# Nanobody mutants against an NmrA-like protein

The target is an NmrA-like domain-containing protein from Actinomycetes.

Target sequence: MRLPYPEAQNAPVHEKDMAALAVTALTEPGHSHQAYTVHGSESLTLRRQVEHIGEALGRPIRVETVSVEQAREEFAEKAPSNVAEALLRMWAAADGVPAPVSVIVDRITGRPAHTFAQWAADHADDFR

Starting nanobody, numbered sequentially along the chain: DVQLVESGGGLVQPGGSLRLSCAYSGSTFSIFSIDWYRQAPGKERELVAGILVGGIDLADSTNYADSVKGRFTISRDSAKNTVYLQMNSLKPEDTAVYYCNAWDVRSVFFRTYWGQGTQVTVSS

Structure prediction before any mutation:
């Protein structure tokens, strides 16, 4: 895997947790019409996210750092320029900076948020 | 997975207007952009307009092909998971099959989905 900012961090949220929050907001008093800003429970580098996916596949994925210009060229083959530039900007801003995290999933649903490792296992077939 | 359904195509006279809709459904949480492409007979598929629907600081950013700028407007209704393409001042050169395309960004991996297309015909 070739990345321009492997040390960029975000706090991914599992779609099952988003679904559980949505169900809770629709069915329980005091949650109707509330706007929730949702972050995952753990800040992970993109490198660590790739490592979790490799573990779920049963084979390590090597992360190679590339220049921003090399990444832009490679993205131009895959995605429209607006998508590519937006991702590069978001990753540059997150490089070396812990992402905001939240316990909102645990608080609202009464259960721990799903981990990124669980997400990687759930979606392993997407990466084969 | 993500499903995309286009609607709103049809036959219109030059100078007329149409509004295309792209409804997206399924596992849409990580959809990053919705884009309209078009393909005229014998031509390559080309980007017409795009809108970012993901990315906290970049949401609702739009882009347009030069040939449609000032005539077409892309917008979204996030409550309906629908993106619109308002097409004004239509010309015969706008005749094509119009496709909705979604970019799904999960971690560092990209996945794209296409609709089946809707025909737009601009003719006297």
């Amino acid at each position: 895997m070739r990345l321009p900012y492997p040390e960029a961090q975000n706090a991914p949220v599992h779609e099952k947790d988003m679904a559980a929050l949505a169900v809770t907001a629709l069915t329980e008093p005091g949650h109707s019409h509330q706007a929730y800003t949702v972050h995952g429970s753990e800040s992970l580098t993109l490198r660590r996210q790739v490592e979790h996916i490799g573990e779920a596949l049963g084979r390590p994925i090597r992360v190679e750092t590339v220049s921003v210009e090399q990444a832009r060229e490679e993205f131009a083959e895959k995605a429209p320029s607006n998508v590519a530039e937006a991702l590069l900007r978001m990753w540059a801003a997150a490089d070396g900076v812990p992402a905001p995290v939240s316990v909102i999933v645990d608080r609202i649903t009464g259960r721990p948020a799903h981990t990124f490792a669980q997400w990687a296992a759930d979606h392993a077939d997407d990466f084969r | 997975d993500v499903q995309l359904v286009e609607s709103g195509g049809g036959l219109v006279q030059p100078g007329g207007s149409l509004r295309l809709s792209c409804a997206y459904s399924g596992s849409t949480f990580s959809i990053f952009s919705i884009d309209w492409y078009r393909q005229a007979p014998g031509k390559e598929r080309e980007l017409v307009a795009g809108i970012l629907v993901g990315g906290i600081d970049l949401a609702d950013s739009t882009n347009y092909a030069d040939s449609v700028k000032g005539r077409f407007t892309i917008s979204r209704d996030s409550a309906k998971n629908t993106v619109y393409l308002q097409m004004n001042s239509l010309k015969p050169e706008d005749t094509a099959v119009y496709y909705c395309n979604a970019w799904d960004v999960r971690s560092v991996f990209f996945r794209t989905y296409w609709g089946q297309g809707t025909q737009v015909t601009v003719s006297s």

All structures and effects on binding described here are computed predictions, not laboratory measurements.

## 1. Mutant F32L/R106F

Nanobody Phe32, in CDR1, rests on target Val83, Ala86, Leu87 and Met90. Arg106, in CDR3, lies against target Trp119 and forms a salt bridge with Asp126. F32L/R106F is predicted to be a stronger binder than the starting design and becomes the running best.

Leu32 only grazes the old patch, while Phe106 gives up the salt bridge and meets target Pro12, Phe116 and Trp119. This nonpolar packing may explain the gain, although the two replacements are not separated here.

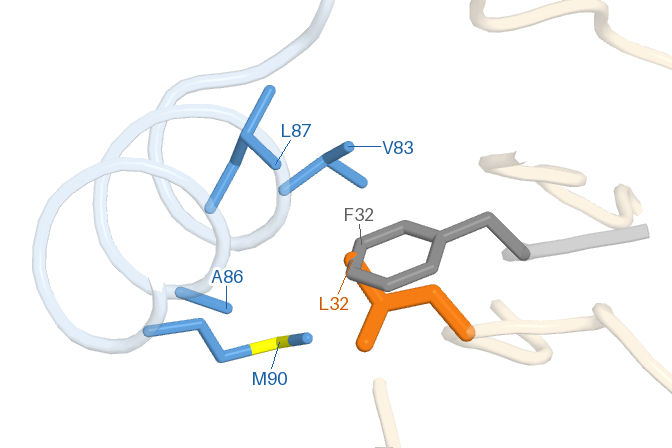
F32L beside target Val83, Ala86, Leu87 and Met90, with the old side chain gray, the new one orange and target residues blue. Each close-up shows one of several predicted models, with close polar atoms joined by dashes; the text goes by what most predictions agree on, which may be fewer bonds.

## 2. Mutant F106D

F106D replaces the CDR3 ring lying against target Pro12, Phe116 and Trp119. Against the running best, it loses heavily on predicted affinity.

Asp106 hardly reaches Pro12 or Trp119. A short, charged side chain probably cannot cover this nonpolar surface.

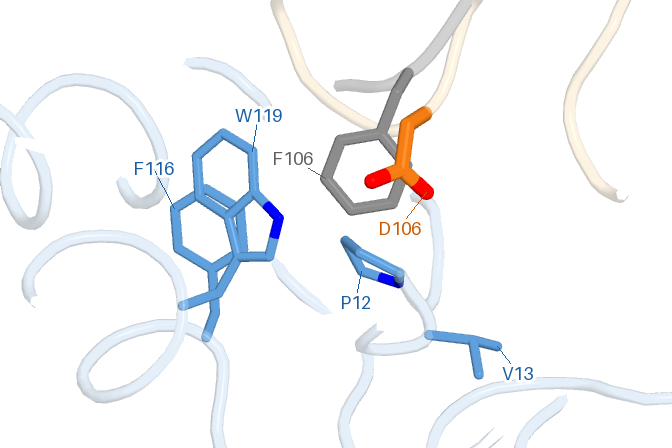
F106D with target Pro12, Val13, Phe116 and Trp119.

## 3. Mutant G50T/S107K/F109G

Gly50, in CDR2, grazes target Asn82. In CDR3, Ser107 hydrogen-bonds to target Gln49 and touches Phe116, while Phe109 contacts Ile53, Trp119 and Phe127. G50T/S107K/F109G is expected to weaken the complex greatly.

The nanobody shifts position. Thr50 and Gly109 make no lasting contact, and Lys107 moves to target Phe127. Losing both the hydrogen bond and the ring is a plausible cause, but no single replacement can be blamed.

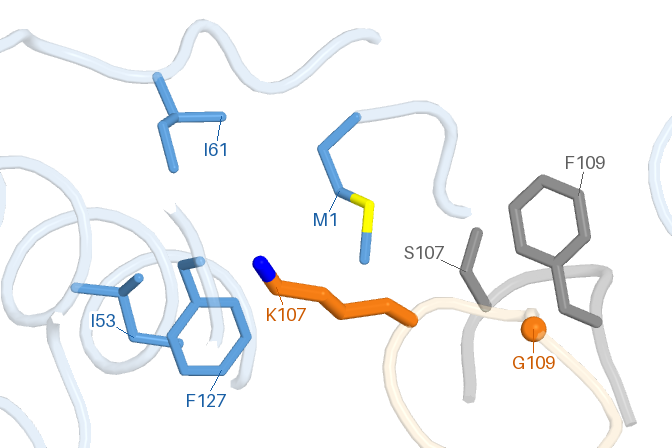
S107K and F109G with target Met1, Ile53, Ile61 and Phe127, the old binder laid onto the new pose.

## 4. Mutant F29L

F29L changes a CDR1 residue that touches target Glu15 and Met18. Its modelled binding is on par with that of the running best, which stays unchanged.

Leu29 keeps Met18 and picks up target Val13 and Val38, so an aromatic ring seems unnecessary here.

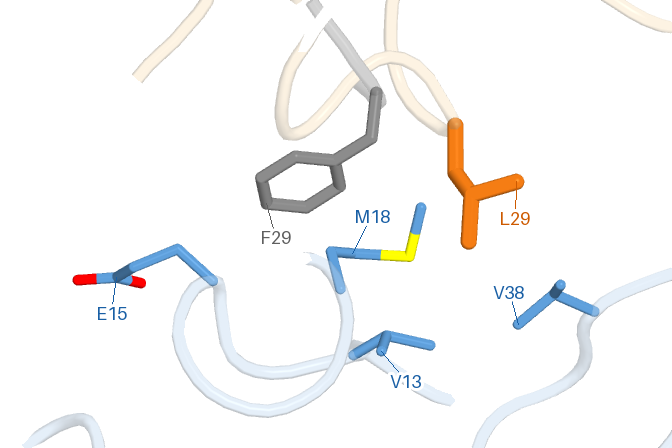
F29L with target Val13, Glu15, Met18 and Val38.

## 5. Mutant W103F/F109R/F110L

All three replacements fall in CDR3. Trp103 contacts target Ala79, Pro80 and Val83; Phe109 contacts Ile53, Trp119 and Phe127; and Phe110 contacts Phe75, Lys78 and Ala79. The mutant is a stronger predicted binder, and all three are carried forward.

Phe103 sits on target Lys78, Ala79 and Val83, and Leu110 on Phe75 and Leu87. Arg109 keeps Phe127 and forms a salt bridge with Asp126. Arginine may suit this spot because its long chain can lie along a ring while its tip pairs with an acid, but the credit belongs to the set.

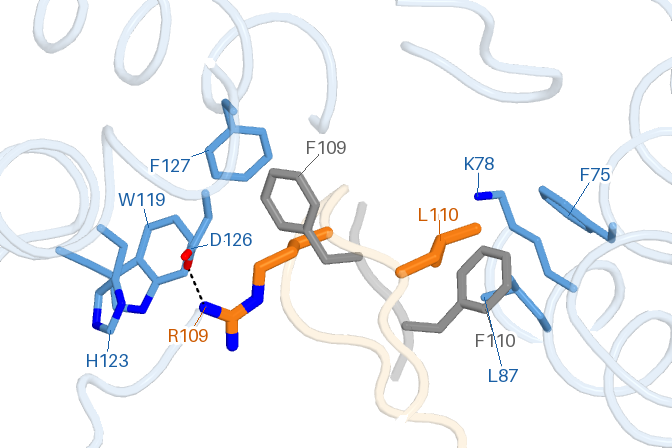
F109R and F110L with target Phe75, Lys78, Leu87, Trp119, His123, Asp126 and Phe127.

## 6. Mutant V105F

V105F enlarges a CDR3 residue that rests on target Leu87. It loses to the running best on computed affinity.

Phe105 additionally reaches target Trp91, but nanobody Ser33, Asp35 and Leu52 lose contacts with target Val83, Pro80 and Ala86, respectively. The added bulk may disturb the neighbouring fit.

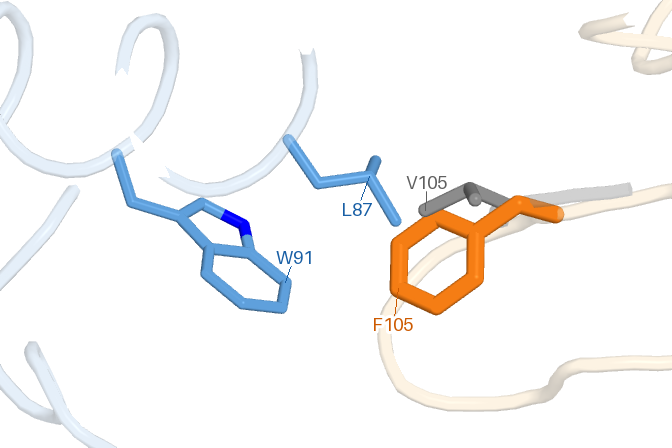
V105F with target Leu87 and Trp91.

## 7. Mutant F106W

Phe106, now against target Pro12, Val13 and Trp119, becomes tryptophan. F106W is expected to weaken the complex.

Trp106 touches the same residues, so the contacts do not explain the loss.

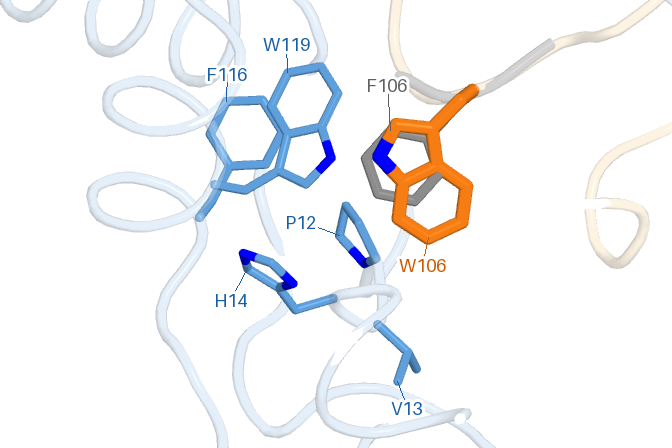
F106W with target Pro12, Val13, His14, Phe116 and Trp119.

## 8. Mutant F106L

F106L puts an aliphatic side chain in place of the ring on target Pro12, Val13 and Trp119. Its predicted binding is weaker than that of the running best.

Leu106 keeps Trp119 but leaves Pro12 and Val13 for target Asp126 and Phe127. Since aspartate, tryptophan and leucine all fall short, the site appears to favor phenylalanine's particular size and shape.

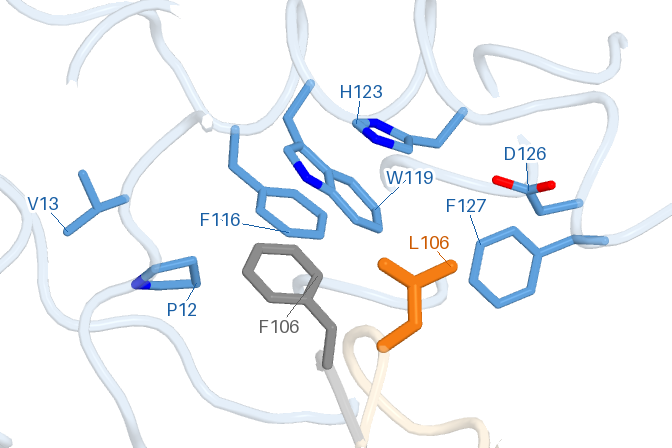
F106L with target Pro12, Val13, Phe116, Trp119, His123, Asp126 and Phe127.

## 9. Mutant F29M/L32A

In CDR1, Phe29 touches target Glu15 and Met18, and Leu32 now contacts Val83 and Leu87. F29M/L32A is modelled as a weaker binder than the running best.

Met29 retains Met18, whereas Ala32 only brushes Val83. Position 29 has already tolerated leucine, so lost coverage at 32 is the likelier cause, though it is not isolated.

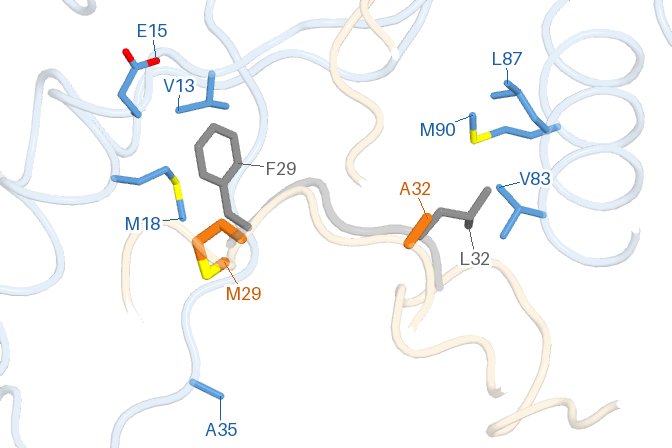
F29M and L32A with target Val13, Glu15, Met18, Ala35, Val83, Leu87 and Met90.

## 10. Mutant L52N

L52N alters a CDR2 residue seated on target Val83 and Ala86. It loses by a wide margin on predicted affinity.

Asn52 scarcely touches either residue. Although similar to leucine in size, its polar amide is probably a poor partner for these nonpolar side chains.

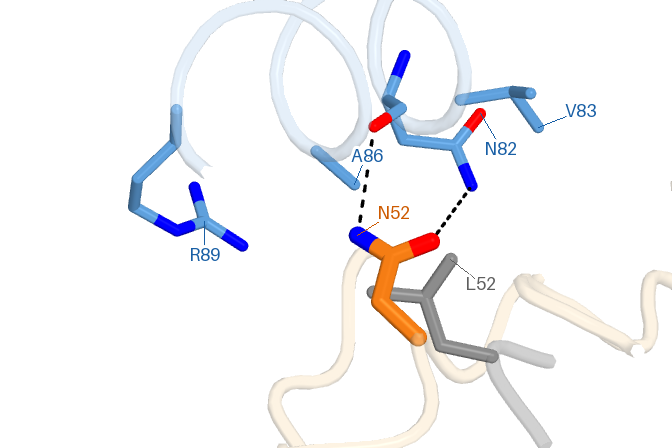
L52N with target Asn82, Val83, Ala86 and Arg89.

## 11. Mutant L32F/V108I/R109F

Leu32 contacts target Val83 and Leu87. In CDR3, Val108 nestles among target Met1, Leu3, Leu46 and Val50, and Arg109 pairs with Asp126 beside Phe127. L32F/V108I/R109F is expected to weaken the complex severely.

Phe32 adds target Ala86 and Met90, Ile108 loses Leu3, and Phe109 returns to Ile53, Trp119 and Phe127. Nanobody Arg111 also loses its salt bridge to Asp126, so both bridges disappear. That loss, or a poorer fit at 108, may outweigh the added packing.

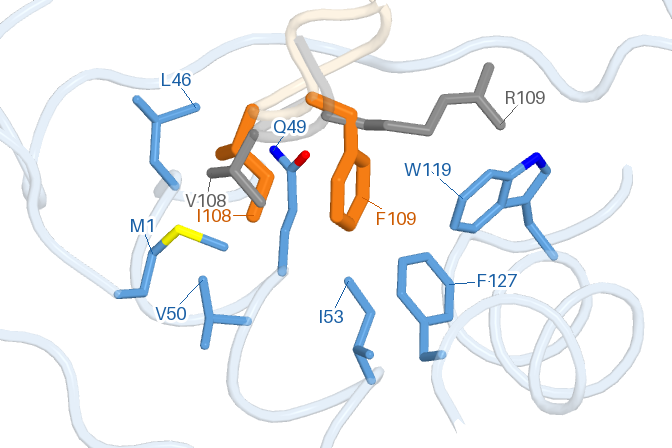
V108I and R109F with target Met1, Leu46, Gln49, Val50, Ile53, Trp119 and Phe127.

## 12. Mutant V105Y/V108A

Val105 rests on target Leu87, and Val108 on Met1, Leu3, Leu46 and Val50. The computed binding of V105Y/V108A is far weaker than that of the running best.

The nanobody shifts, Tyr105 reaches target Trp91, and Ala108 makes only glancing contact with Met1 and Val50. Bulk at 105, as with V105F, and an underfilled site at 108 could both contribute.

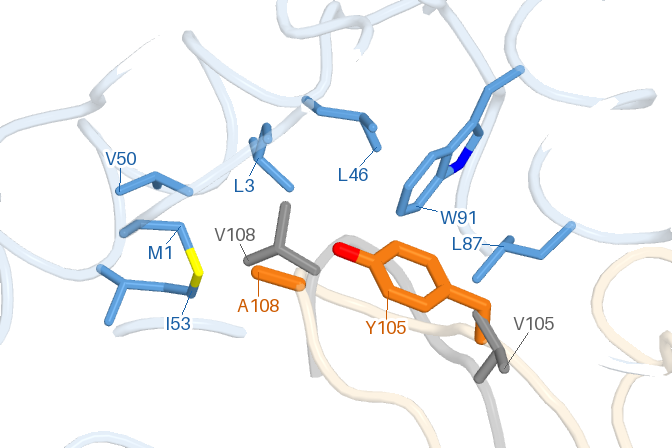
V108A and V105Y with target Met1, Leu3, Leu46, Val50, Ile53, Leu87 and Trp91.

## 13. Mutant L32F

L32F alone replaces the CDR1 leucine on target Val83 and Leu87. It is a stronger predicted binder and becomes the running best.

The restored ring spans target Val83, Ala86, Leu87 and Met90, probably covering this helix face more fully. This suggests that mutant 1 gained through R106F, and that mutant 11 lost through its CDR3 replacements.

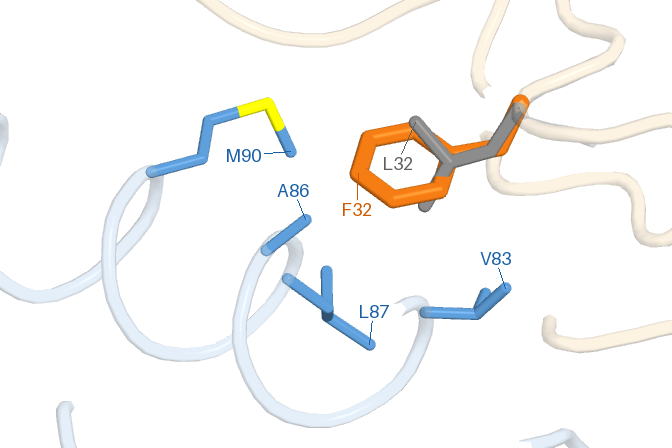
L32F with target Val83, Ala86, Leu87 and Met90.

## 14. Mutant L52V

L52V shortens the CDR2 side chain on target Val83 and Ala86. It roughly ties on predicted affinity, and the running best keeps leucine.

Val52 holds both contacts. Taken with L52N, this suggests that nonpolar character matters more here than exact length.

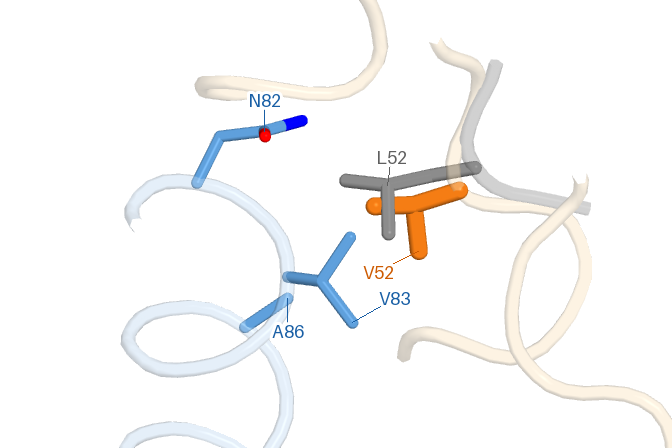
L52V with target Asn82, Val83 and Ala86.

## 15. Mutant F29W/L52R/I56R

Phe29 touches target Met18, while in CDR2 Leu52 contacts Val83 and Ala86, and Ile56 contacts Met90. F29W/L52R/I56R is expected to weaken the complex.

Trp29 adds target Glu15, but Arg52 only skims Ala86. Arg56 leaves Met90 for target Thr37 and His39, hydrogen-bonding to the latter. The new contacts apparently fail to repay the lost nonpolar packing, though each replacement's share is unknown.

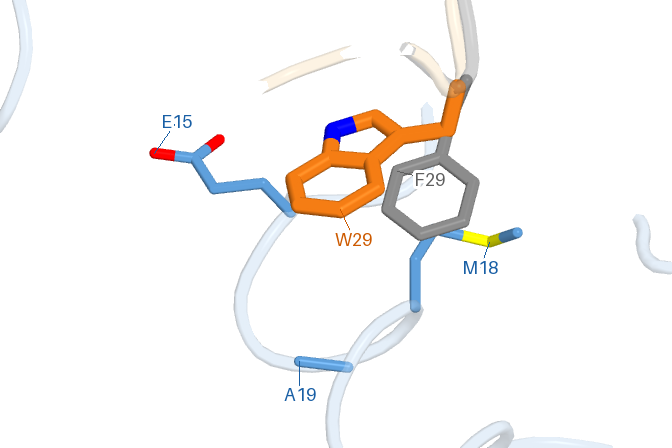
F29W with target Glu15, Met18 and Ala19.

## What this target wants

The best design overall is mutant 13, which carries W103F/R106F/F109R/F110L relative to the start and is predicted to bind far better.

Final sequence: DVQLVESGGGLVQPGGSLRLSCAYSGSTFSIFSIDWYRQAPGKERELVAGILVGGIDLADSTNYADSVKGRFTISRDSAKNTVYLQMNSLKPEDTAVYYCNAFDVFSVRLRTYWGQGTQVTVSS

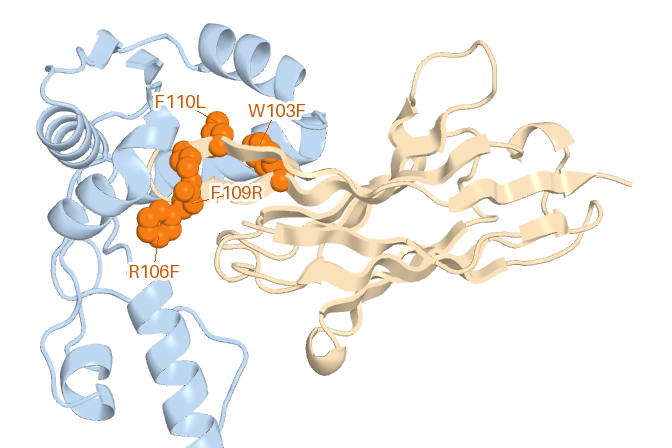
The whole final complex, with the target pale blue, the nanobody pale orange and side chains that differ from the start as orange spheres.

The predictions favor nonpolar cover for the target helix running from Val83 to Met90: phenylalanine at nanobody position 32, leucine or valine at 52, and a compact valine at 105. Nanobody Phe103 and Leu110 extend that cover toward target Lys78, although they were only tested within a set. Position 29, beside target Met18, accepts phenylalanine or leucine.

Further along CDR3, the predictions favor phenylalanine at 106, against target Pro12, Val13 and Trp119. The best design also keeps Ser107 hydrogen-bonded to target Gln49, Val108 among Leu3, Leu46 and Val50, and both Arg109 and Arg111 paired with Asp126. Support for these choices is less direct, coming from combined replacements or from contacts alone.

The predictions disfavor polar or charged side chains at 52 and 106, aromatic bulk at 105, and either tryptophan or leucine at 106. Trimming 32 or 108 to alanine also looks risky. Throughout, matching the shape and chemistry of each patch appears to matter more than simply touching more of the target.